# Fitting a minibinder to an azoreductase

How do you hold a stiff helix against a surface made largely of loops, where charged side chains, exposed backbone and greasy patches lie side by side? That is the problem posed by this site on an FMN-dependent NADPH-azoreductase from Comamonadaceae. Our starting point is a helical minibinder of 66 residues.

Target: MTQLDIVGLCGSLRAGSINRMALNLVGRSMPQGMTLDTVELRDIPFFDGDVLAKGFPPSVLALRERIRKSDGVVIATPEYNFSIPGVLKNALDWVSRGDDQPFAHKPVAILSASPGPLGGARVQYDLRKVMLFMNAQVLAKPEVFIGAASGKFAPDGSCTDEATRNFASDQMAAFQRWIAGVQRMALA

Starting binder: SMKEEIIRQIEEIMEKLSEADNKLEEIYYLLNVSGASEEAIERVDKAADAIIKALWYLSKVLEDLQ

Here is the predicted structure of the unmutated complex.
Amino acid sequence: MTQLDIVGLCGSLRAGSINRMALNLVGRSMPQGMTLDTVELRDIPFFDGDVLAKGFPPSVLALRERIRKSDGVVIATPEYNFSIPGVLKNALDWVSRGDDQPFAHKPVAILSASPGPLGGARVQYDLRKVMLFMNAQVLAKPEVFIGAASGKFAPDGSCTDEATRNFASDQMAAFQRWIAGVQRMALA
Amino acid sequence: SMKEEIIRQIEEIMEKLSEADNKLEEIYYLLNVSGASEEAIERVDKAADAIIKALWYLSKVLEDLQ
């Protein structure tokens, strides 16, 4: 069985953030044949057209190449002001530059955690619009919205909510099948 | 009732703490990209961790009150 190499992106830089805990949960919830490699966005500079005119910064080139070579991408994000956090949007803006579009035809799964009951539903639809522009192949279902997230992750990062663990596991199983389907479409 | 008022006040506190956590996440990002000292970045990180812990304990109080 070929091992699927999945890149993880988080809309929060902090290792102790709830959405980083959610991404880690997803990594632990992957079926056999998938592995998650979380790529840090800490070194991605602010997007600047003057910088781009002189070429991609090395950190941006590395991120673009890592995504391009992956079998899929999982994105866990908080919702700031109903939308995509600056750190994540900035990285995606950089990745979208250039001719070789690393996200084109890339299988993508999205999840979000928030303190409110909607669990970041609004940010996910904005992010799906960004992925549409980038020509990514986003998994439509199941959607994972982790609402009231403060009570579902203990300070040690463990997920104490069985339903949330099951949703993460179900999504990753569906994502594995989605990746296989997208790969078959590429051969047609 | 008093129980209902206590629940309401805890929920209000949790909402404010959640907003503060979101802002600290943004500050953490800005400190990193602006080249702030490692010490300043670490202190903001610890402050955010403390808020996450507080939110978790308050959520458990709400569970107890039903």
């Amino acid at each position: 069985m070929t091992q699927l190499d999945i890149v993880g992106l988080c809309g929060s830089l902090r290792a102790g953030s709830i959405n980083r805990m959610a991404l880690n949960l997803v990594g632990r919830s992957m079926p056999q044949g998938m592995t998650l490699d979380t790529v840090e966005l800490r070194d991605i500079p602010f997007f600047d057209g003057d910088v781009l005119a002189k070429g991609f910064p090395p950190s941006v080139l590395a991120l673009r190449e890592r995504i391009r070579k992956s079998d899929g991408v999982v994105i866990a994000t908080p919702e700031y002001n109903f939308s995509i956090p600056g750190v994540l949007k900035n990285a995606l803006d950089w990745v979208s530059r250039g001719d070789d579009q690393p996200f084109a035809h890339k299988p993508v799964a999205i999840l979000s955690a928030s303190p409110g009951p909607l669990g970041g539903a609004r940010v996910q639809y904005d992010l799906r619009k960004v992925m549409l522009f980038m020509n990514a192949q986003v998994l439509a279902k199941p959607e994972v919205f982790i609402g009231a997230a403060s009570g579902k992750f203990a300070p040690d990062g463990s997920c104490t909510d069985e339903a949330t663990r099951n949703f993460a596991s179900d999504q990753m199983a569906a994502f594995q099948r989605w990746i296989a389907g997208v790969q078959r479409m590429a051969l047609a | 009732s008093m129980k209902e008022e206590i629940i309401r006040q805890i929920e209000e506190i949790m909402e404010k703490l959640s907003e503060a956590d979101n802002k600290l996440e943004e500050i953490y990002y800005l400190l990193n990209v602006s080249g702030a000292s490692e010490e300043a970045i670490e202190r903001v990180d610890k402050a955010a961790d403390a808020i996450i812990k507080a939110l978790w304990y308050l959520s458990k109080v709400l569970e107890d009150l039903q």

Every structure and mutational effect here is computed rather than measured. Each variant is made from the running best, initially the starting binder, and its mutations carry forward only if the prediction improves.

## Glu25Arg + Tyr28Phe + Lys53Met + Leu55Ile

Q: Does this combination raise predicted binding?

A: It doesn't; it lowers it sharply, leaving no reliable pose. In the starting binder, Glu25 on helix 1 forms a salt bridge with target Arg14, and Tyr28 hydrogen-bonds to target Arg42. Reversing the charge and removing the hydroxyl could both hurt, but the four mutations can't be separated.

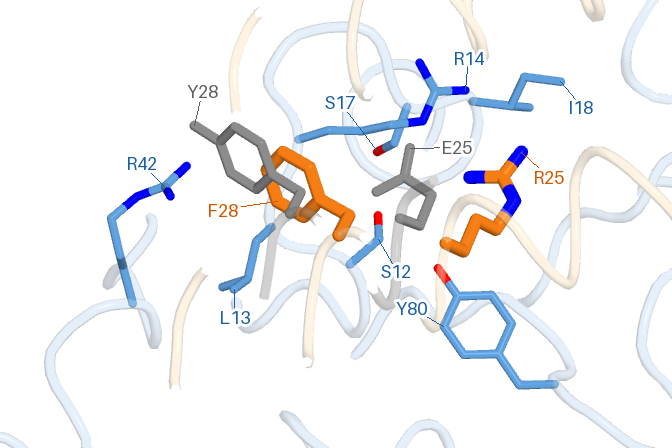
Glu25Arg + Tyr28Phe, with old side chains gray, new ones orange, and target residues including Arg14 and Arg42 blue. Throughout, dashed lines are the polar contacts of just the one model drawn; the text counts only contacts that most of the models share.

## Leu55Tyr

Q: If the binder carried Leu55Tyr, would its modelled binding get stronger?

A: No, it would weaken greatly. Binder Leu55, on helix 2, only grazes target Ser150, yet with tyrosine the binder can't be placed confidently. The ring may be too bulky, though the contacts don't settle this.

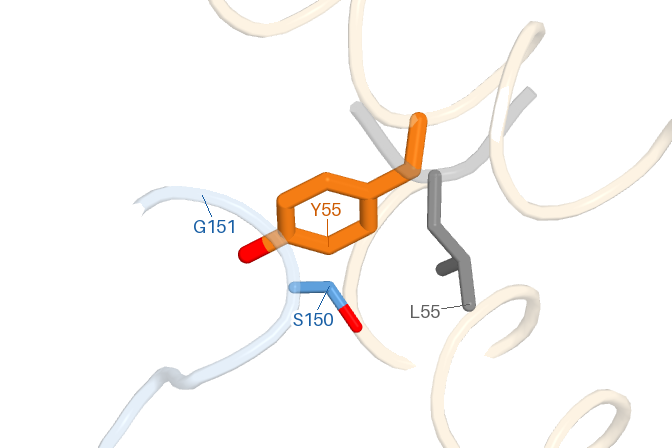
Leu55Tyr beside target Ser150 and Gly151.

## Ser18Thr + Glu25Asp + Tyr29Leu + Asp45Pro

Q: Is this variant predicted to be a stronger binder than the running best, or a weaker one?

A: A much weaker one, with no dependable pose. All four original residues contact the target, including binder Asp45, which pairs with target Arg14. Proline removes that charge and may distort helix 2, but it is only one suspect.

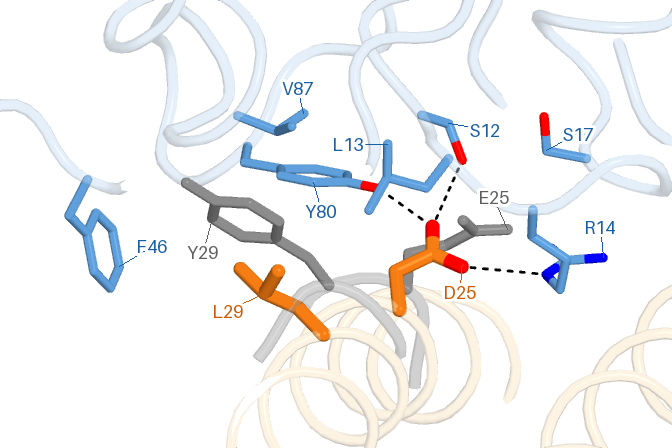
Glu25Asp + Tyr29Leu near target Arg14, Phe46 and Tyr80.

## Tyr29Leu

Q: Is Tyr29Leu alone expected to gain or lose affinity?

A: It is expected to lose affinity. Binder Tyr29, on helix 1, lies against target Leu13, Phe46, Gly86 and Val87, of which leucine reaches only Leu13. Binder Glu25 also loses its hydrogen bond to target Ser12. The smaller side chain seems to underfill this patch.

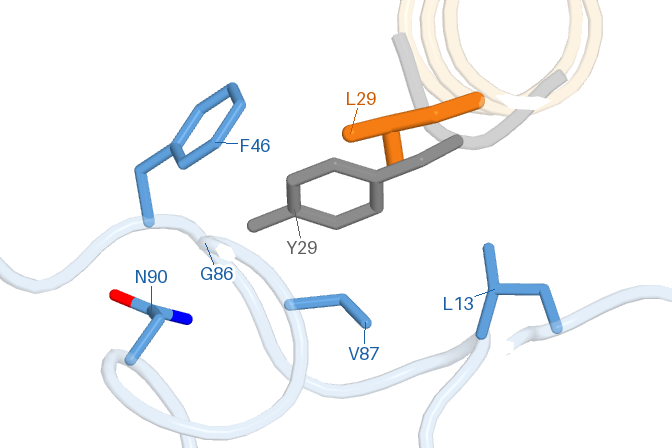
Tyr29Leu with target Leu13, Phe46 and Val87.

## Glu25Leu

Q: Does Glu25Leu raise computed binding?

A: It doesn't; it lowers it steeply, and the pose becomes uncertain. Leucine can replace neither the salt bridge to target Arg14 nor the hydrogen bond to target Ser12, suggesting that this polar spot wants an acid.

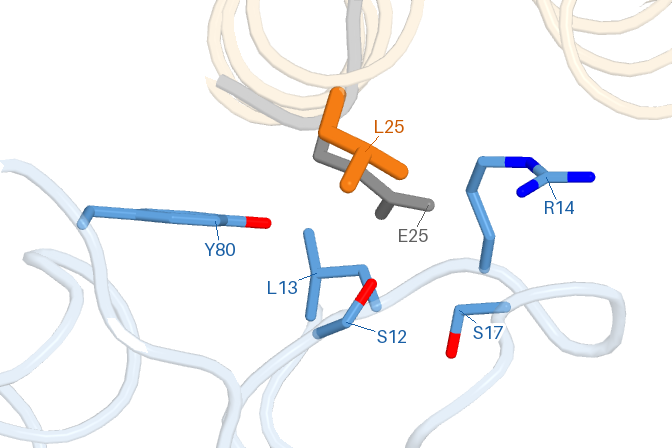
Glu25Leu near target Ser12, Arg14 and Tyr80.

## Trp56Met

Q: With Trp56Met, would predicted binding get stronger?

A: No, it would get far weaker. On helix 2, methionine keeps tryptophan's contacts with target Ala154 and Pro155 and adds Met21 and Phe153. But it loses target Gly151, whose backbone also stops hydrogen-bonding to binder Lys60. A broad, rigid ring may brace this loop better than a flexible chain.

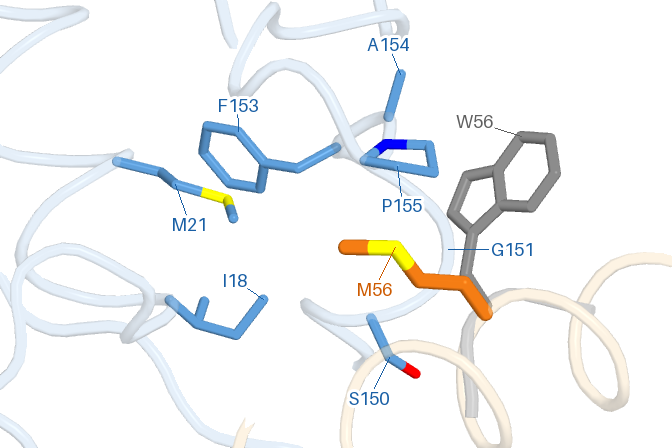
Trp56Met among target Met21, Gly151, Phe153 and Pro155.

## Tyr29Val

Q: Does Tyr29Val model as a stronger or a weaker binder than the running best?

A: A weaker one. Of tyrosine's target partners, valine keeps only Val87, and binder Asn22 and Asn32 slip off target Tyr80 and Leu13, respectively. Valine probably gives up reach without offering anything in return.

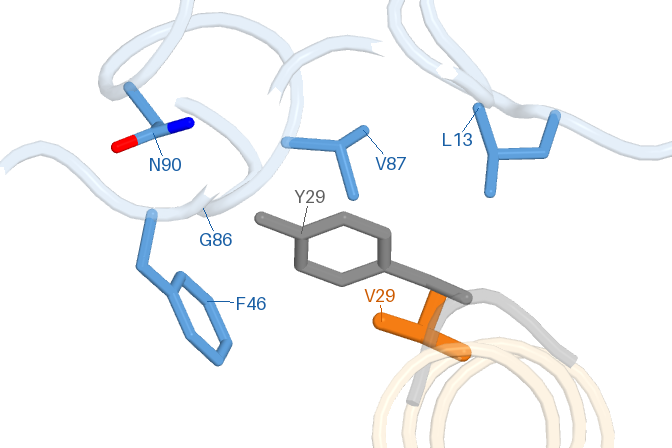
Tyr29Val with target Leu13, Phe46 and Val87.

## Asp21Glu + Tyr28Lys + Asp45Ala + Ile52Glu

Q: Is this set likely to gain or lose affinity?

A: A large loss is predicted, and no trustworthy pose emerges. Binder Lys28 puts positive charge where tyrosine meets target Arg14 and Arg42, Ala45 removes a salt bridge, and Glu52 replaces a greasy contact with target Ile18. Any of these could contribute.

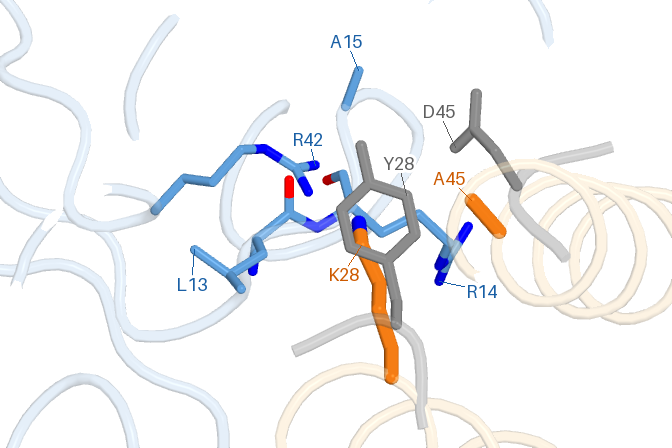
Tyr28Lys + Asp45Ala near target Arg14 and Arg42.

## Leu30Ile

Q: Does Leu30Ile raise predicted binding?

A: It does. Both side chains merely brush target Phe46 from helix 1, so the contacts don't explain the gain. This variant becomes the running best.

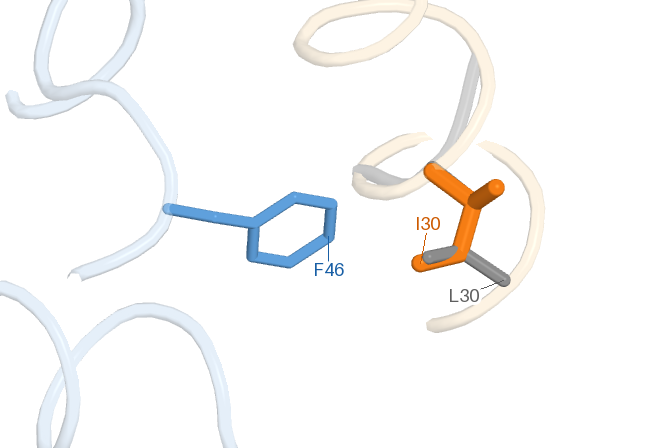
Leu30Ile beside target Phe46.

## Tyr29Asn

Q: If the binder carried Tyr29Asn, would modelled binding strengthen?

A: No, it would weaken instead. Asparagine hydrogen-bonds to the backbone of target Gly11 and Leu13 but gives up Phe46 and Gly86. Binder Glu25 and Asp45 also lose hydrogen bonds to target Ser12 and Arg14, respectively. Here the new bonds apparently don't cover the losses.

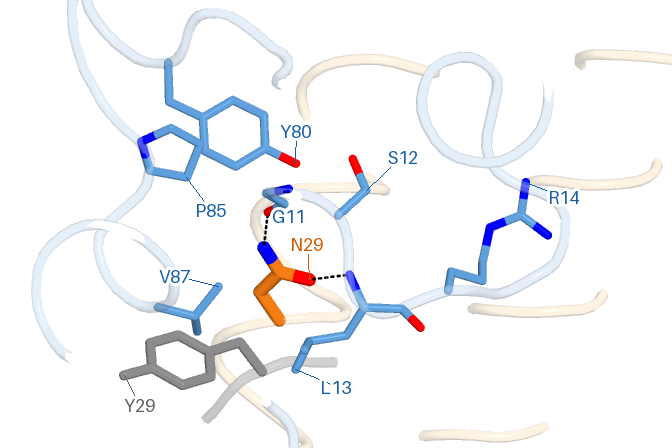
Tyr29Asn with target Gly11, Leu13 and Val87.

## Glu25Asp

Q: Which better describes Glu25Asp: stronger than the running best, or weaker?

A: Stronger, by prediction. Aspartate keeps the salt bridge to target Arg14 and the hydrogen bond to Ser12, and adds one to target Tyr80. The shorter side chain seems to position the same charge better. Asp25 joins Ile30 in the running best.

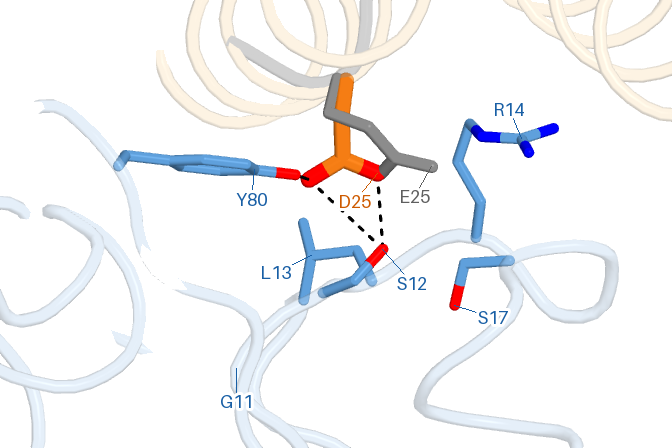
Glu25Asp among target Ser12, Arg14 and Tyr80.

## Asn22Phe

Q: Should we expect Asn22Phe to gain or lose affinity?

A: It is predicted to lose a great deal. On helix 1, the ring trades asparagine's contact with target Tyr80 for target Ile18, Ala113, Ser114 and Pro115. Meanwhile binder Asp25 loses its hydrogen bonds to target Ser12 and Tyr80, which in this setting may outweigh the new packing.

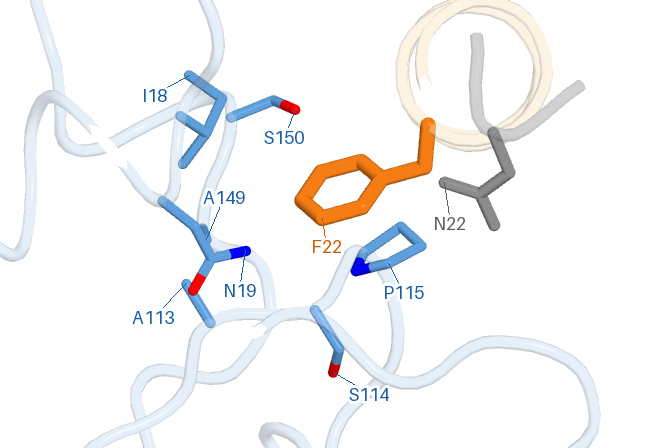
Asn22Phe near target Ile18, Ala113, Ser114 and Pro115.

## Tyr29Asn alongside Asp25

Q: Does Tyr29Asn raise computed binding now that the binder has Asp25?

A: It doesn't; it lowers it. The bonds to the backbone of target Gly11 and Leu13 return, but the Phe46 contact goes, and binder Asp25 lets go of target Ser12 and Tyr80. The trade again looks unfavorable.

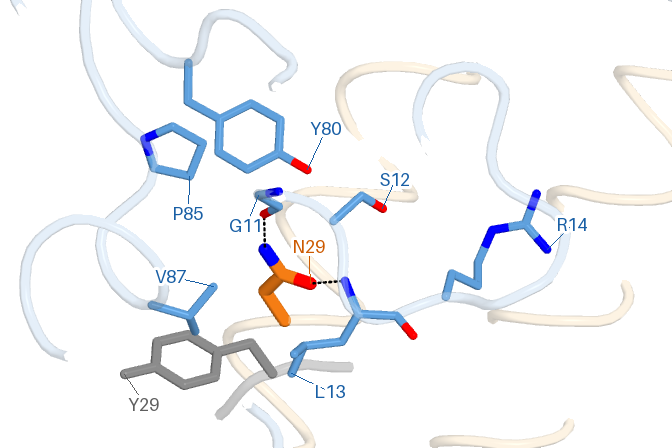
Tyr29Asn near target Gly11, Ser12, Leu13 and Tyr80.

## Asp25Leu + Tyr28Asp + Asn32Trp + Ile52Ala

Q: Would these mutations strengthen predicted binding?

A: No, they would weaken it severely, leaving the binder's placement unresolved. They remove an acid facing target Arg14, replace both residues that hydrogen-bond to target Arg42, and shrink the side chain against target Ile18. How much each matters is unknown.

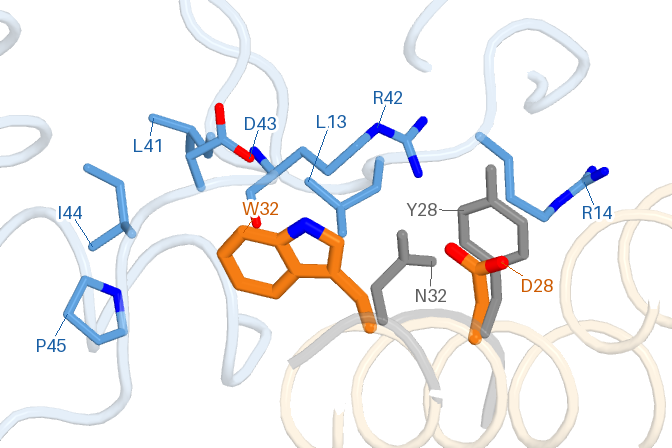
Asn32Trp + Tyr28Asp, laid onto the earlier design's pose, near target Leu13, Arg14 and Arg42.

## Asn22Phe + Tyr29Asn + Asn32Thr + Ile52Met

Q: Is this variant modelled as stronger or weaker than the running best?

A: Stronger, and all four mutations carry forward. The pose shifts. Binder Phe22 and Asn29 make the same contacts as they do singly, while Thr32 rests on target Leu13 and Arg42 without asparagine's hydrogen bond. On helix 2, Met52 keeps target Ile18 and extends to Met21, Phe153, Ala154 and Pro155.

Binder Asp25 still loses its hydrogen bonds to target Ser12 and Tyr80, but the broader packing may now compensate. No single mutation can take the credit, and two of them are harmful alone.

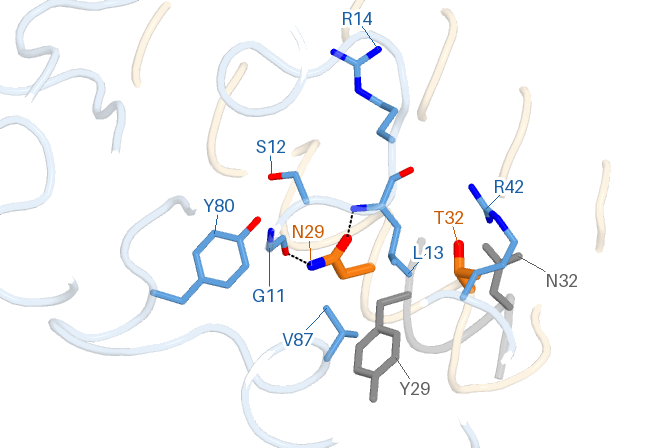
Tyr29Asn + Asn32Thr with target Gly11, Leu13 and Arg42.

## Asp21Glu + Tyr28Phe + Ala48Val + Leu55Asp

Q: Is this combination likely to gain or lose affinity?

A: The prediction is a heavy loss, so the running best stands. Binder Glu21 gains a hydrogen bond to target Ser150, but Phe28 can't make one to target Arg42, and binder Met52 leaves target Ile18. Binder Val48 still meets target Arg14, and Asp55 hardly reaches the target. The missing hydroxyl is a plausible cause, though it isn't isolated.

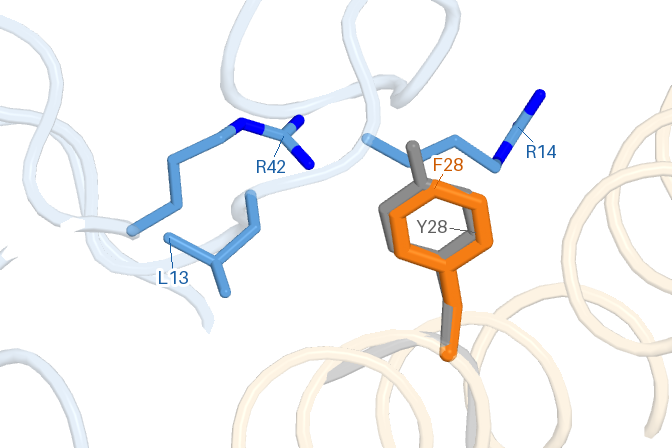
Tyr28Phe beside target Leu13, Arg14 and Arg42.

## Asn22Phe + Glu25Asp + Tyr29Asn + Leu30Ile + Asn32Thr + Ile52Met

The overall best design carries these six mutations. Its interface is modelled confidently, and it is predicted to bind far better than the start.

Final binder: SMKEEIIRQIEEIMEKLSEADFKLDEIYNILTVSGASEEAIERVDKAADAIMKALWYLSKVLEDLQ

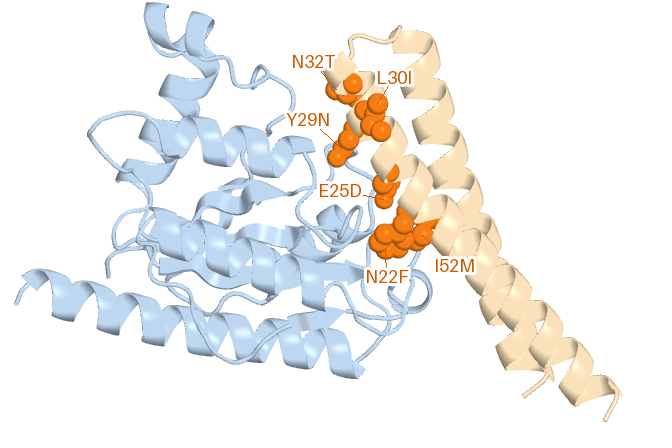
The final complex, with the target pale blue, the binder pale orange and the changed side chains as orange spheres.

## What this target wants

The predictions favor acids around target Arg14, supplied by binder Asp25, Asp45 and Asp49. Position 25 has the clearest evidence: aspartate beats glutamate, and leucine does far worse. They also favor keeping binder Trp56 against target Ala154 and Pro155, and probably binder Tyr28 bonded to target Arg42, although that tyrosine is never changed alone.

Binder positions 22, 29, 32 and 52 are favored as a set: an aromatic ring against target Ile18 and Pro115, an amide for the backbone of target Gly11 and Leu13, a threonine by target Arg42, and a long hydrophobic chain reaching target Met21 and Phe153. Outside that set, binder Asn22 and Tyr29 fare better than the replacements tried. Isoleucine is preferred at binder position 30, for unclear reasons.

The predictions argue against stripping the charge from binder position 25, putting leucine or valine at 29, placing tyrosine at 55, or swapping the ring at 56 for methionine.